# Interface mutations in an antibody Fv designed against sulfurtransferase TusA

A loop cysteine, followed directly by a proline, marks the site on sulfurtransferase TusA that this antibody Fv is designed to recognize.

Target sequence: MATVTPDKTLDTSGLNCPLPVLKTKKALEELQPGQILEVISTDPGSKADIPAFCQRTGHELVEMVEEGGKYIYYIRKKG

Starting design: VH: QVQLVQSGAEVKKPGASVKVSCKAFGYTSTDYLIHWVRQAPGQGLEWVGWIVMSDDLDNYAQKFQGRVTMTRDTSISTAYMELSRLRSDDTAVYYCARFLFNRKPLDIWGQGTMVTVSS VL: DIQMTQSPSSVSASVGDRVTIACRASESIRSYLNWYQQRPGKAPQLLIYAASSLQSGVPSRFSGSGSGTDFTLTINSLQPEDFATYYCQQDYTHPLTFGGGTKLEIK

This is the structural model for those sequences.
Amino acid sequence: MATVTPDKTLDTSGLNCPLPVLKTKKALEELQPGQILEVISTDPGSKADIPAFCQRTGHELVEMVEEGGKYIYYIRKKG
Amino acid sequence: QVQLVQSGAEVKKPGASVKVSCKAFGYTSTDYLIHWVRQAPGQGLEWVGWIVMSDDLDNYAQKFQGRVTMTRDTSISTAYMELSRLRSDDTAVYYCARFLFNRKPLDIWGQGTMVTVSS
Amino acid sequence: DIQMTQSPSSVSASVGDRVTIACRASESIRSYLNWYQQRPGKAPQLLIYAASSLQSGVPSRFSGSGSGTDFTLTINSLQPEDFATYYCQQDYTHPLTFGGGTKLEIK
């Protein structure tokens, strides 16, 4: 259960590697520093890929929720 | 008739770097990843990482972080893998392999590039 | 990391035999399991993906089964060109990991 309110939601359900990360990267380019992107994925590989992407780019993975076959990531754009 | 053609064998000393190329023929779209997989002599297969051809997004196995860089040049449909600070245990055949987005894994492989690291 | 264990490490068989190769994952990978054939001196070739789906151009004597942690590659009516090393590989999560291989030799 998430404790943050996102500024934008990106639903990547049904897509597999690398598309969840690629679309996350593109969506973050449209946000301002400090804004939060909610990313929804059904790809189990995203559990490794999204955190690694955030670490590599400096974006903050604020929260991750796993629920009902979905993996939901809350990412704060670095500022 | 898609093919991946890799650059030729390399012999390097410890501490040097090597850059292997992988050129795609018969397919000009960029909706794919190039994976790099290596195989030490007489050993099994080990995943090194991948790069997206349409973007500079990459993903490396943790053991190679800081030593590997993957790049691409889409104008010539070519991916590159550069491995630095070579050690004798980096001696292996390095393969590139294609993964089409949302399709079958590693369906087309390059012929392999032997990299030998010896003093 | 998900470890992939293949057995046996080698098998001797005759043309016409039925051969079964096992692959076990250290945790559930659902059906994210692929099989490759590698002939000596050649690159691996995809045989089976998603545990049981046959790659285009692969003879129907090859089949894959299993889900979760236990998987099997079966070759019915072995042919001379089937003598090679076989690898399983999971693509459930990164890093991608391969089994240690099973070498199939002519008896």

Every gain, loss or lack of change described here is a computed estimate rather than a measurement, as is every structure. Antibody residues are labelled heavy or light and numbered sequentially along each chain. Each variant is made from, and compared with, the best design so far, called the reference.

## 1. Heavy D31N; light Y32D, T93V, H94Y

In the starting design, light Tyr32 rests on target Pro44, and light His94 contacts target Cys17 and hydrogen-bonds to Asp49. Light Thr93 grazes target Gly45 and Ala48, while heavy Asp31 has no stable contact. The variant scores far below the reference and yields no reliable pose. Disturbed contacts at light 32 and 94 are plausible causes.

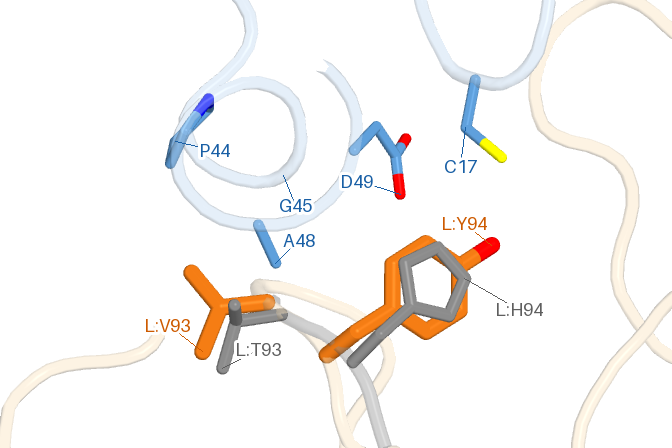
Light H94Y and T93V near target Cys17, Gly45, Ala48 and Asp49, with old side chains gray, new ones orange and target residues blue. Dashes in these pictures mark polar contacts in a single prediction; the discussion ignores those that don't recur across predictions.

## 2. Heavy W50V, S54V, D58E, F101I

Heavy Trp50 covers target Cys17 and Pro18, and heavy Phe101 lies across target Pro18, Leu19 and Leu22. Heavy Ser54 brushes target Leu22, and the heavy Asp58 backbone hydrogen-bonds to target Arg56. The modelled interaction becomes much weaker, leaving the binding geometry uncertain. Two smaller, branched side chains may cover this hydrophobic patch less well than the rings do.

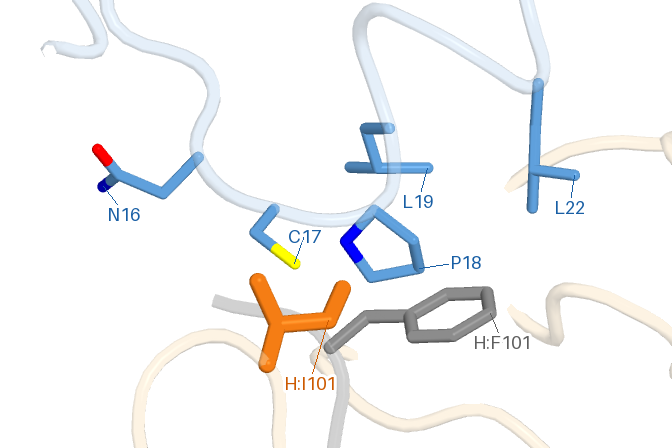
Heavy F101I beside target Pro18, Leu19 and Leu22.

## 3. Heavy D55K, F99D; light Y32P, Y92R

Heavy Asp55 touches target Leu22 and forms salt bridges with Lys25 and Lys26, while heavy Phe99 skims target Cys17. Both light tyrosines contact target Pro44, and light Tyr92 shares a backbone hydrogen bond with target Gly45. This combination scores far below the reference. No dependable pose emerges, but charge repulsion at heavy 55 and lost aromatic packing could both contribute.

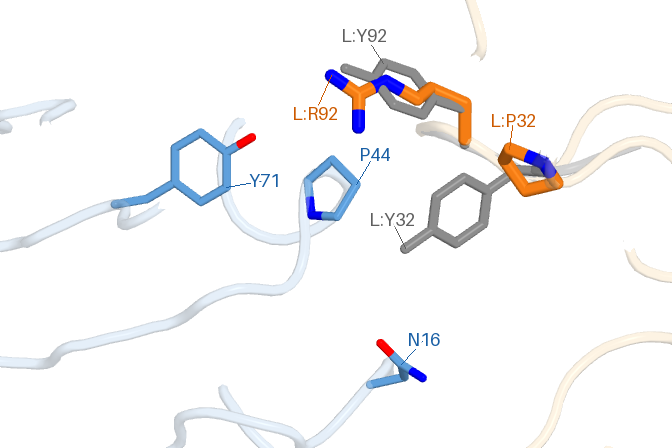
Light Y92R and Y32P, laid onto the reference pose, with target Asn16, Pro44 and Tyr71.

## 4. Heavy L33V, F101V; light R30Y

Heavy Leu33 and Phe101 both meet target Pro18, and light Arg30 hydrogen-bonds to target Tyr71. The result is a much weaker modelled interaction, with no trustworthy placement of the antibody. Valine at heavy 101 may be too short to span the patch that phenylalanine covers.

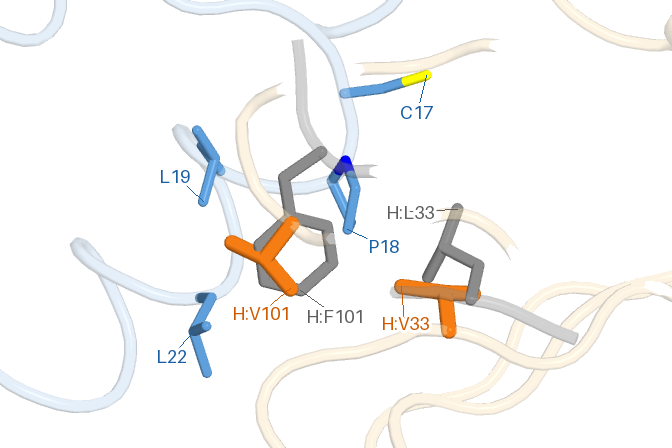
Heavy F101V and L33V around target Pro18, Leu19 and Leu22.

## 5. Heavy D58E; light H94Y

Heavy Asp58 reaches target Arg56 through its backbone, and light His94 engages target Cys17 and Asp49. The pair scores far below the reference. Heavy Glu58 keeps the backbone bond, whereas light Tyr94 makes only glancing contacts and no hydrogen bond to target Asp49. Heavy Trp50 also leaves target Pro18, although heavy Arg103 gains contact with target Asn16. Losing a polar partner for the Asp49 carboxylate is a likely cost.

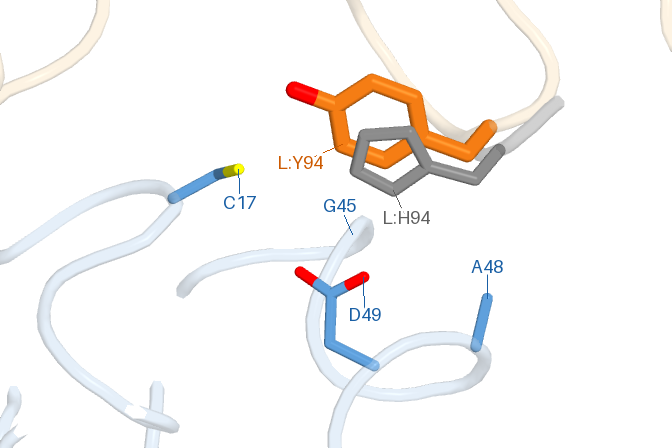
Light H94Y beside target Cys17, Ala48 and Asp49.

## 6. Heavy W50M, D56Y, F101L, N102K

Heavy Trp50 and Phe101 share target Pro18. Heavy Asn102 touches target Leu19 and hydrogen-bonds to the Asn16 backbone, while heavy Asp56 has no regular partner. The modelled interaction weakens sharply, and the pose is unresolved. Flexible methionine and leucine may substitute poorly for the flat rings, though neither is tested alone.

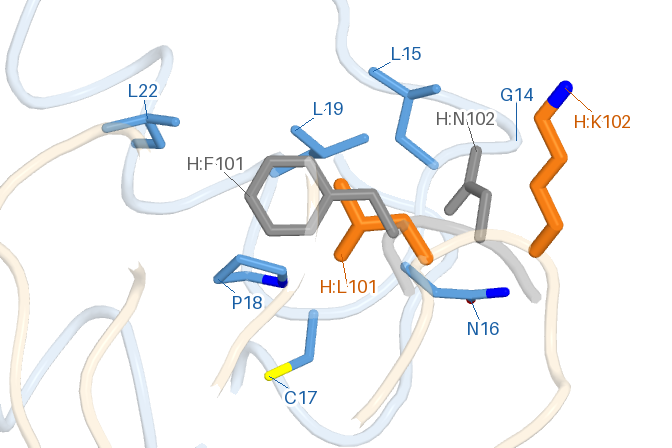
Heavy F101L and N102K, superposed on the reference pose, with target Asn16, Pro18, Leu19 and Leu22.

## 7. Heavy L33Y; light Y32F, H94L

Heavy Leu33 contacts target Pro18, light Tyr32 contacts target Pro44, and light His94 bonds to target Asp49. The variant scores far below the reference and cannot be placed reliably. Leucine cannot supply the histidine's hydrogen bond, and a bulky tyrosine at heavy 33 might crowd the interface.

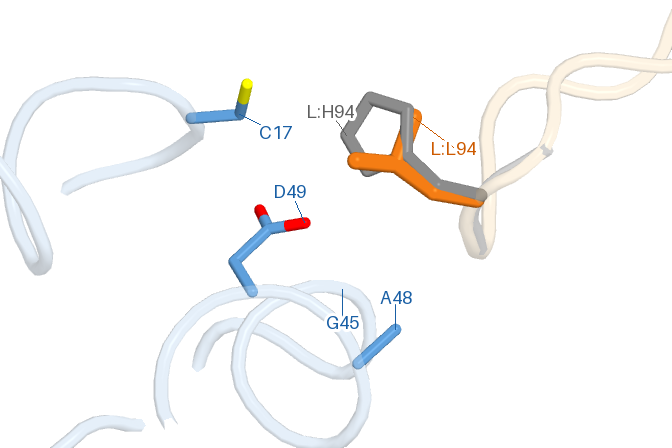
Light H94L, laid onto the reference pose, near target Cys17 and Asp49.

## 8. Heavy F101H, N102G; light H94F

Heavy Phe101 and Asn102 together cover target Asn16, Pro18, Leu19 and Leu22, while light His94 meets target Cys17 and Asp49. The modelled interaction is much weaker, with no settled geometry. Mismatched polarity is one possible reason: a polar ring replaces the one on the hydrophobic patch, and a nonpolar ring replaces a partner of the carboxylate.

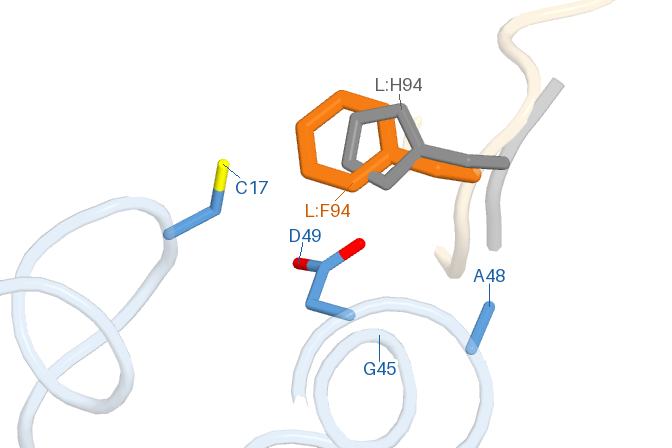
Light H94F, superposed on the reference pose, near target Cys17, Ala48 and Asp49.

## 9. Heavy V52L; light Y32I, Y92M, H94K

Heavy Val52 touches target Pro18, the light tyrosines lie against target Pro44, and light His94 bonds to target Asp49. These mutations score far below the reference. Without a credible pose the cause is uncertain, but removing both rings from target Pro44 may be costly.

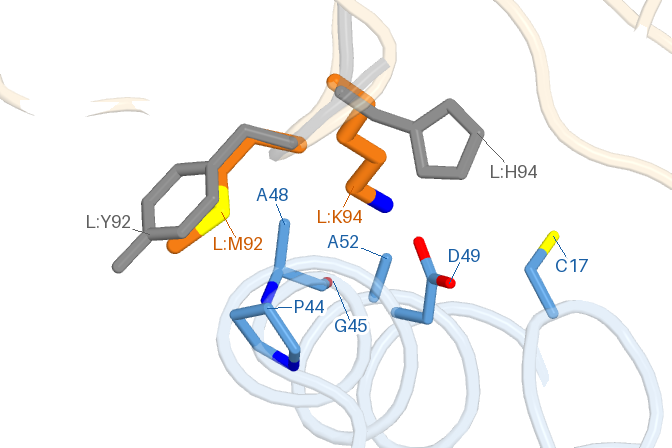
Light H94K and Y92M, laid onto the reference pose, with target Cys17, Pro44, Gly45 and Asp49.

## 10. Heavy L33Q, S54P; light R30S

Heavy Leu33 sits on target Pro18, heavy Ser54 grazes target Leu22, and light Arg30 bonds to target Tyr71. The modelled interaction gets weaker, so the starting design remains the reference. Heavy Gln33 still meets target Pro18, but heavy Pro54 and light Ser30 have no stable contacts, and heavy Trp50 loses target Cys17. These losses may outweigh the new contacts, which include a backbone bond between heavy Asn102 and target Cys17 and a salt bridge between heavy Arg103 and target Asp43.

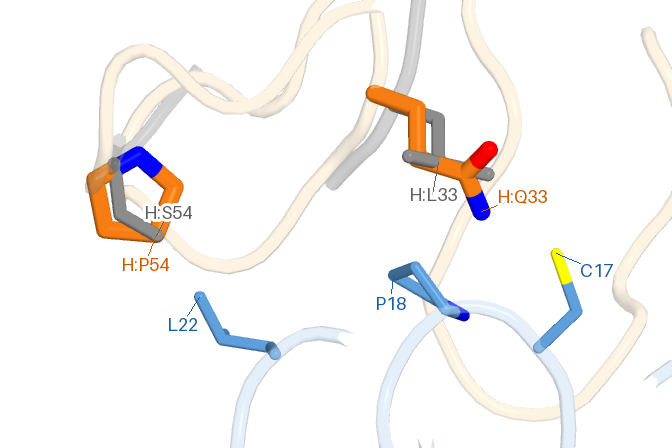
Heavy L33Q and S54P near target Cys17, Pro18 and Leu22.

## 11. Heavy W50R, D58A, F99Q, N102D

Heavy Trp50 covers target Cys17 and Pro18, and heavy Phe99 skims the same cysteine. Heavy Asp58 and Asn102 hydrogen-bond to target Arg56 and Asn16, respectively. The variant scores above the reference, and all four mutations are carried forward.

Heavy Arg50 forms a salt bridge with target Asp49, which loses its hydrogen bond to light His94. Heavy Asp102 adds packing and hydrogen bonding with target Asn16, while heavy Ala58 and Gln99 touch the target only lightly. Heavy Asp56 takes over the backbone bond to target Arg56, and light Tyr92 loses its bond to target Gly45. The new charge pair plausibly helps, since valine and methionine at heavy 50 cannot form it, but its contribution is not isolated.

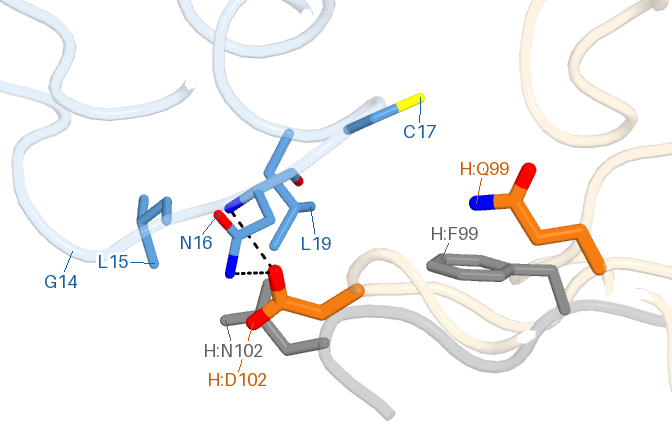
Heavy N102D and F99Q beside target Asn16, Cys17 and Leu19.

## 12. Heavy N59F; light H94Y

In the new reference, heavy Asn59 only brushes target Asp49 and Ala52, and light His94 rests on target Ala48. The modelled interaction gets stronger, making this variant the reference.

Heavy Phe59 lies against target Ala48 and Ala52, whose small side chains leave a helix face suited to a ring. Light Tyr94 retains the contact with target Ala48. Heavy Gln99 now bonds to the target Cys17 backbone, and heavy Lys104 meets target Asn16 and forms a salt bridge with Asp43, while heavy Asp102 and Arg103 give up some loop contacts. H94Y may be easier to accommodate than in variant 5 because heavy Arg50 now partners target Asp49.

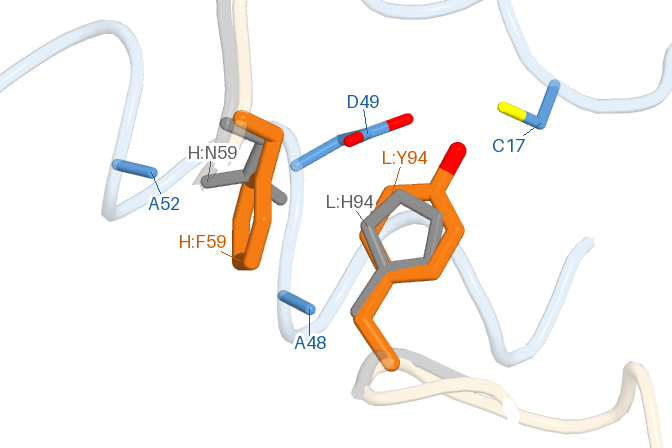
Heavy N59F and light H94Y with target Cys17, Ala48, Asp49 and Ala52.

## 13. Heavy S54P; light S53N

Heavy Ser54 lightly touches target Leu22, and light Ser53 has no persistent contact. The variant scores about level with the reference and is not carried forward. Neither new residue engages the target steadily, which suggests that both positions are peripheral.

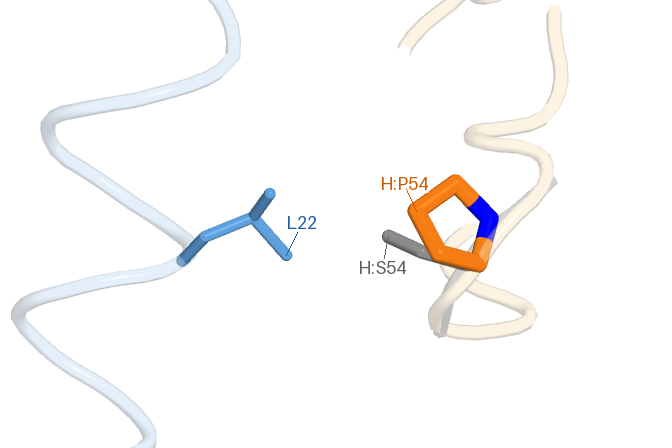
Heavy S54P near target Leu22.

## 14. Heavy L33A, S54P, P105E

Heavy Leu33 contacts target Pro18, heavy Ser54 grazes target Leu22, and heavy Pro105 has no stable partner. A stronger modelled interaction results, and all three mutations enter the reference.

Heavy Ala33 and Pro54 make only marginal contacts, and heavy Glu105 makes no lasting one. Elsewhere, the backbones of heavy Ala58 and Phe101 gain bonds to target Arg56 and Asn16, respectively, and light Tyr94 reaches target Cys17. Heavy Asp56 and Asp102 lose contacts. The mutated residues' own contacts do not explain the gain, which may reflect resettling of the loops.

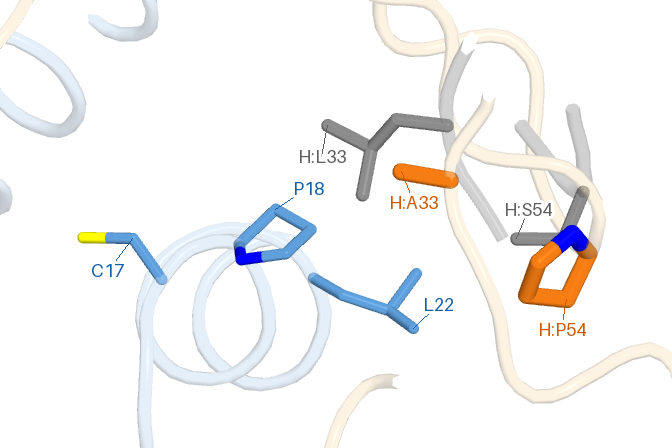
Heavy L33A and S54P near target Cys17, Pro18 and Leu22.

## 15. Heavy R50W, A58D, F59N

These mutations restore three starting residues. Heavy Arg50 contacts target Pro18 and pairs with Asp49, heavy Ala58 bonds to target Arg56, and heavy Phe59 covers target Ala48 and Ala52. The reversion scores far below the reference.

Heavy Trp50 keeps the contact with target Pro18, heavy Asp58 adds a salt bridge to target Arg56, and heavy Asn59 hydrogen-bonds to target Asp49. These apparently cannot replace the arginine's charge pair and the phenylalanine's packing. Heavy Phe101 also loses its backbone bond to target Asn16.

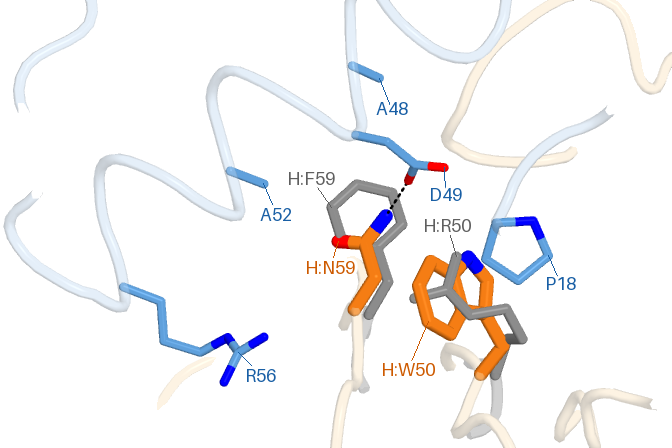
Heavy F59N and R50W with target Pro18, Ala48, Asp49 and Ala52.

## 16. Heavy D55F, F101P, K104S

Heavy Asp55 and Lys104 form salt bridges with target Lys25 and Asp43, respectively. Heavy Phe101 covers the hydrophobic patch and bonds through its backbone to target Asn16. The modelled interaction weakens greatly, and no reliable pose remains. Removing both charges and the ring probably contributes, and proline may also distort the loop.

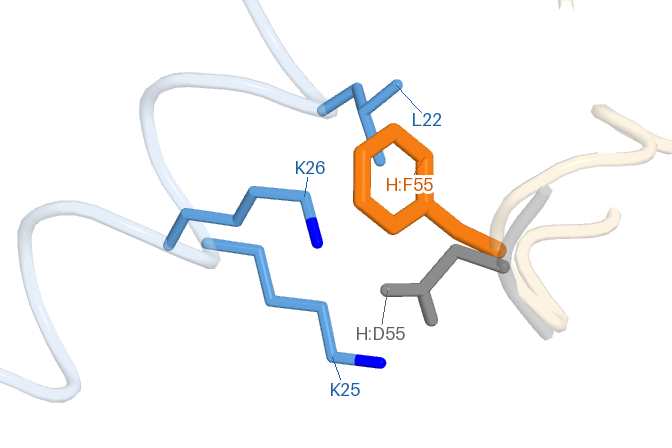
Heavy D55F, laid onto the reference pose, beside target Leu22, Lys25 and Lys26.

## 17. Heavy F101V, K104M

Heavy Phe101 spans target Pro18, Leu19 and Leu22, while heavy Lys104 lies along target Asn16 and pairs with Asp43. This variant scores far below the reference. Heavy Val101 reaches only target Pro18, and heavy Met104 keeps target Asn16 but cannot form the salt bridge. Backbone bonds to target Asn16 and Arg56 disappear, as does the contact of light Tyr32 with target Pro44. Reduced hydrophobic coverage and lost charge are both likely factors.

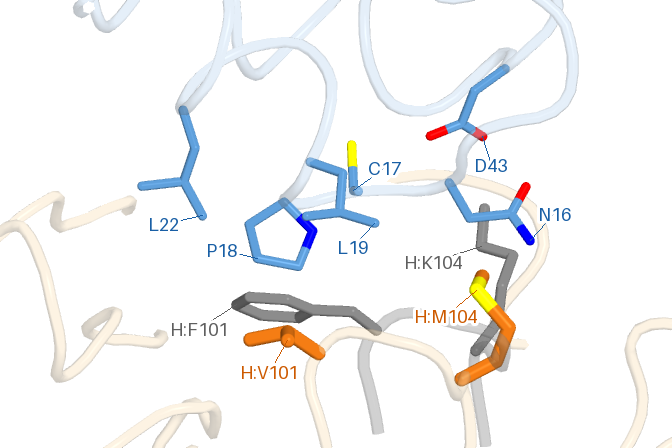
Heavy F101V and K104M with target Asn16, Pro18, Leu19, Leu22 and Asp43.

## 18. Heavy R50W, A58D, F59N, D102G

Heavy Arg50 pairs with target Asp49, and heavy Phe59 covers target Ala48 and Ala52. The backbones of heavy Ala58 and Asp102 bond to target Arg56 and Asn16, respectively. The modelled interaction gets much weaker. Heavy Gly102 preserves its backbone bond, heavy Asp58 only skims target Arg56, and heavy Trp50 and Asn59 behave as in variant 15. The shared reversions therefore seem a likelier cause than the glycine.

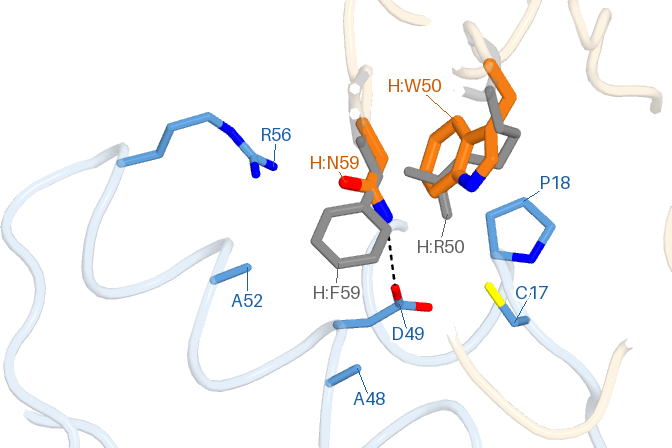
Heavy F59N and R50W near target Cys17, Pro18, Ala48, Asp49 and Ala52.

## The resulting design and its interface

Variant 14 is the best overall, scoring far above the starting design with a confidently predicted interface. It carries heavy L33A, W50R, S54P, D58A, N59F, F99Q, N102D and P105E, together with light H94Y.

Final design: VH: QVQLVQSGAEVKKPGASVKVSCKAFGYTSTDYAIHWVRQAPGQGLEWVGRIVMPDDLAFYAQKFQGRVTMTRDTSISTAYMELSRLRSDDTAVYYCARQLFDRKELDIWGQGTMVTVSS VL: DIQMTQSPSSVSASVGDRVTIACRASESIRSYLNWYQQRPGKAPQLLIYAASSLQSGVPSRFSGSGSGTDFTLTINSLQPEDFATYYCQQDYTYPLTFGGGTKLEIK

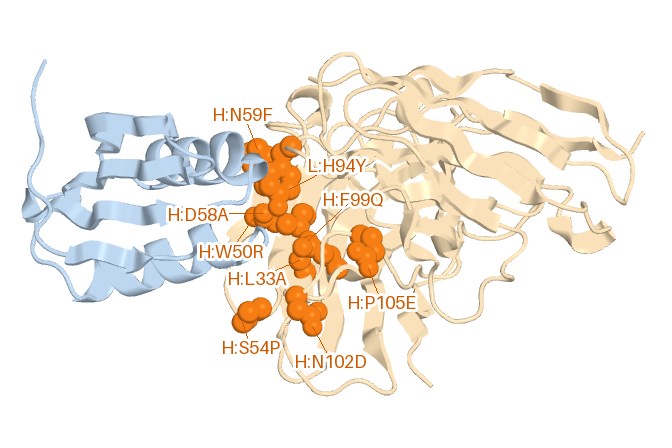
The whole final complex, with the target pale blue, the antibody pale orange and side chains that differ from the start as orange spheres.

The predictions favor aromatic coverage of the target's nonpolar surfaces: heavy Phe101 over target Pro18, Leu19 and Leu22, heavy Phe59 over target Ala48 and Ala52, and light Tyr32 and Tyr92 against target Pro44. Heavy Val52 and Leu57 add aliphatic packing. Around these contacts they favor complementary charges, with heavy Arg50, Lys104 and Asp55 facing target Asp49, Asp43 and Lys25, respectively. A polar heavy Gln99 suits the target Cys17 backbone, heavy 58 and 102 bond through their own backbones, and a small residue suffices at heavy 33.

The predictions disfavor reverting heavy 50, 58 and 59 together, and replacing light His94 before heavy Arg50 is present to partner target Asp49. Every variant that replaces heavy Phe101, Asp55 or Lys104, or a light tyrosine on target Pro44, also scores far below its reference. Because the mutations always come in groups, these preferences apply more firmly to combinations than to any single side chain.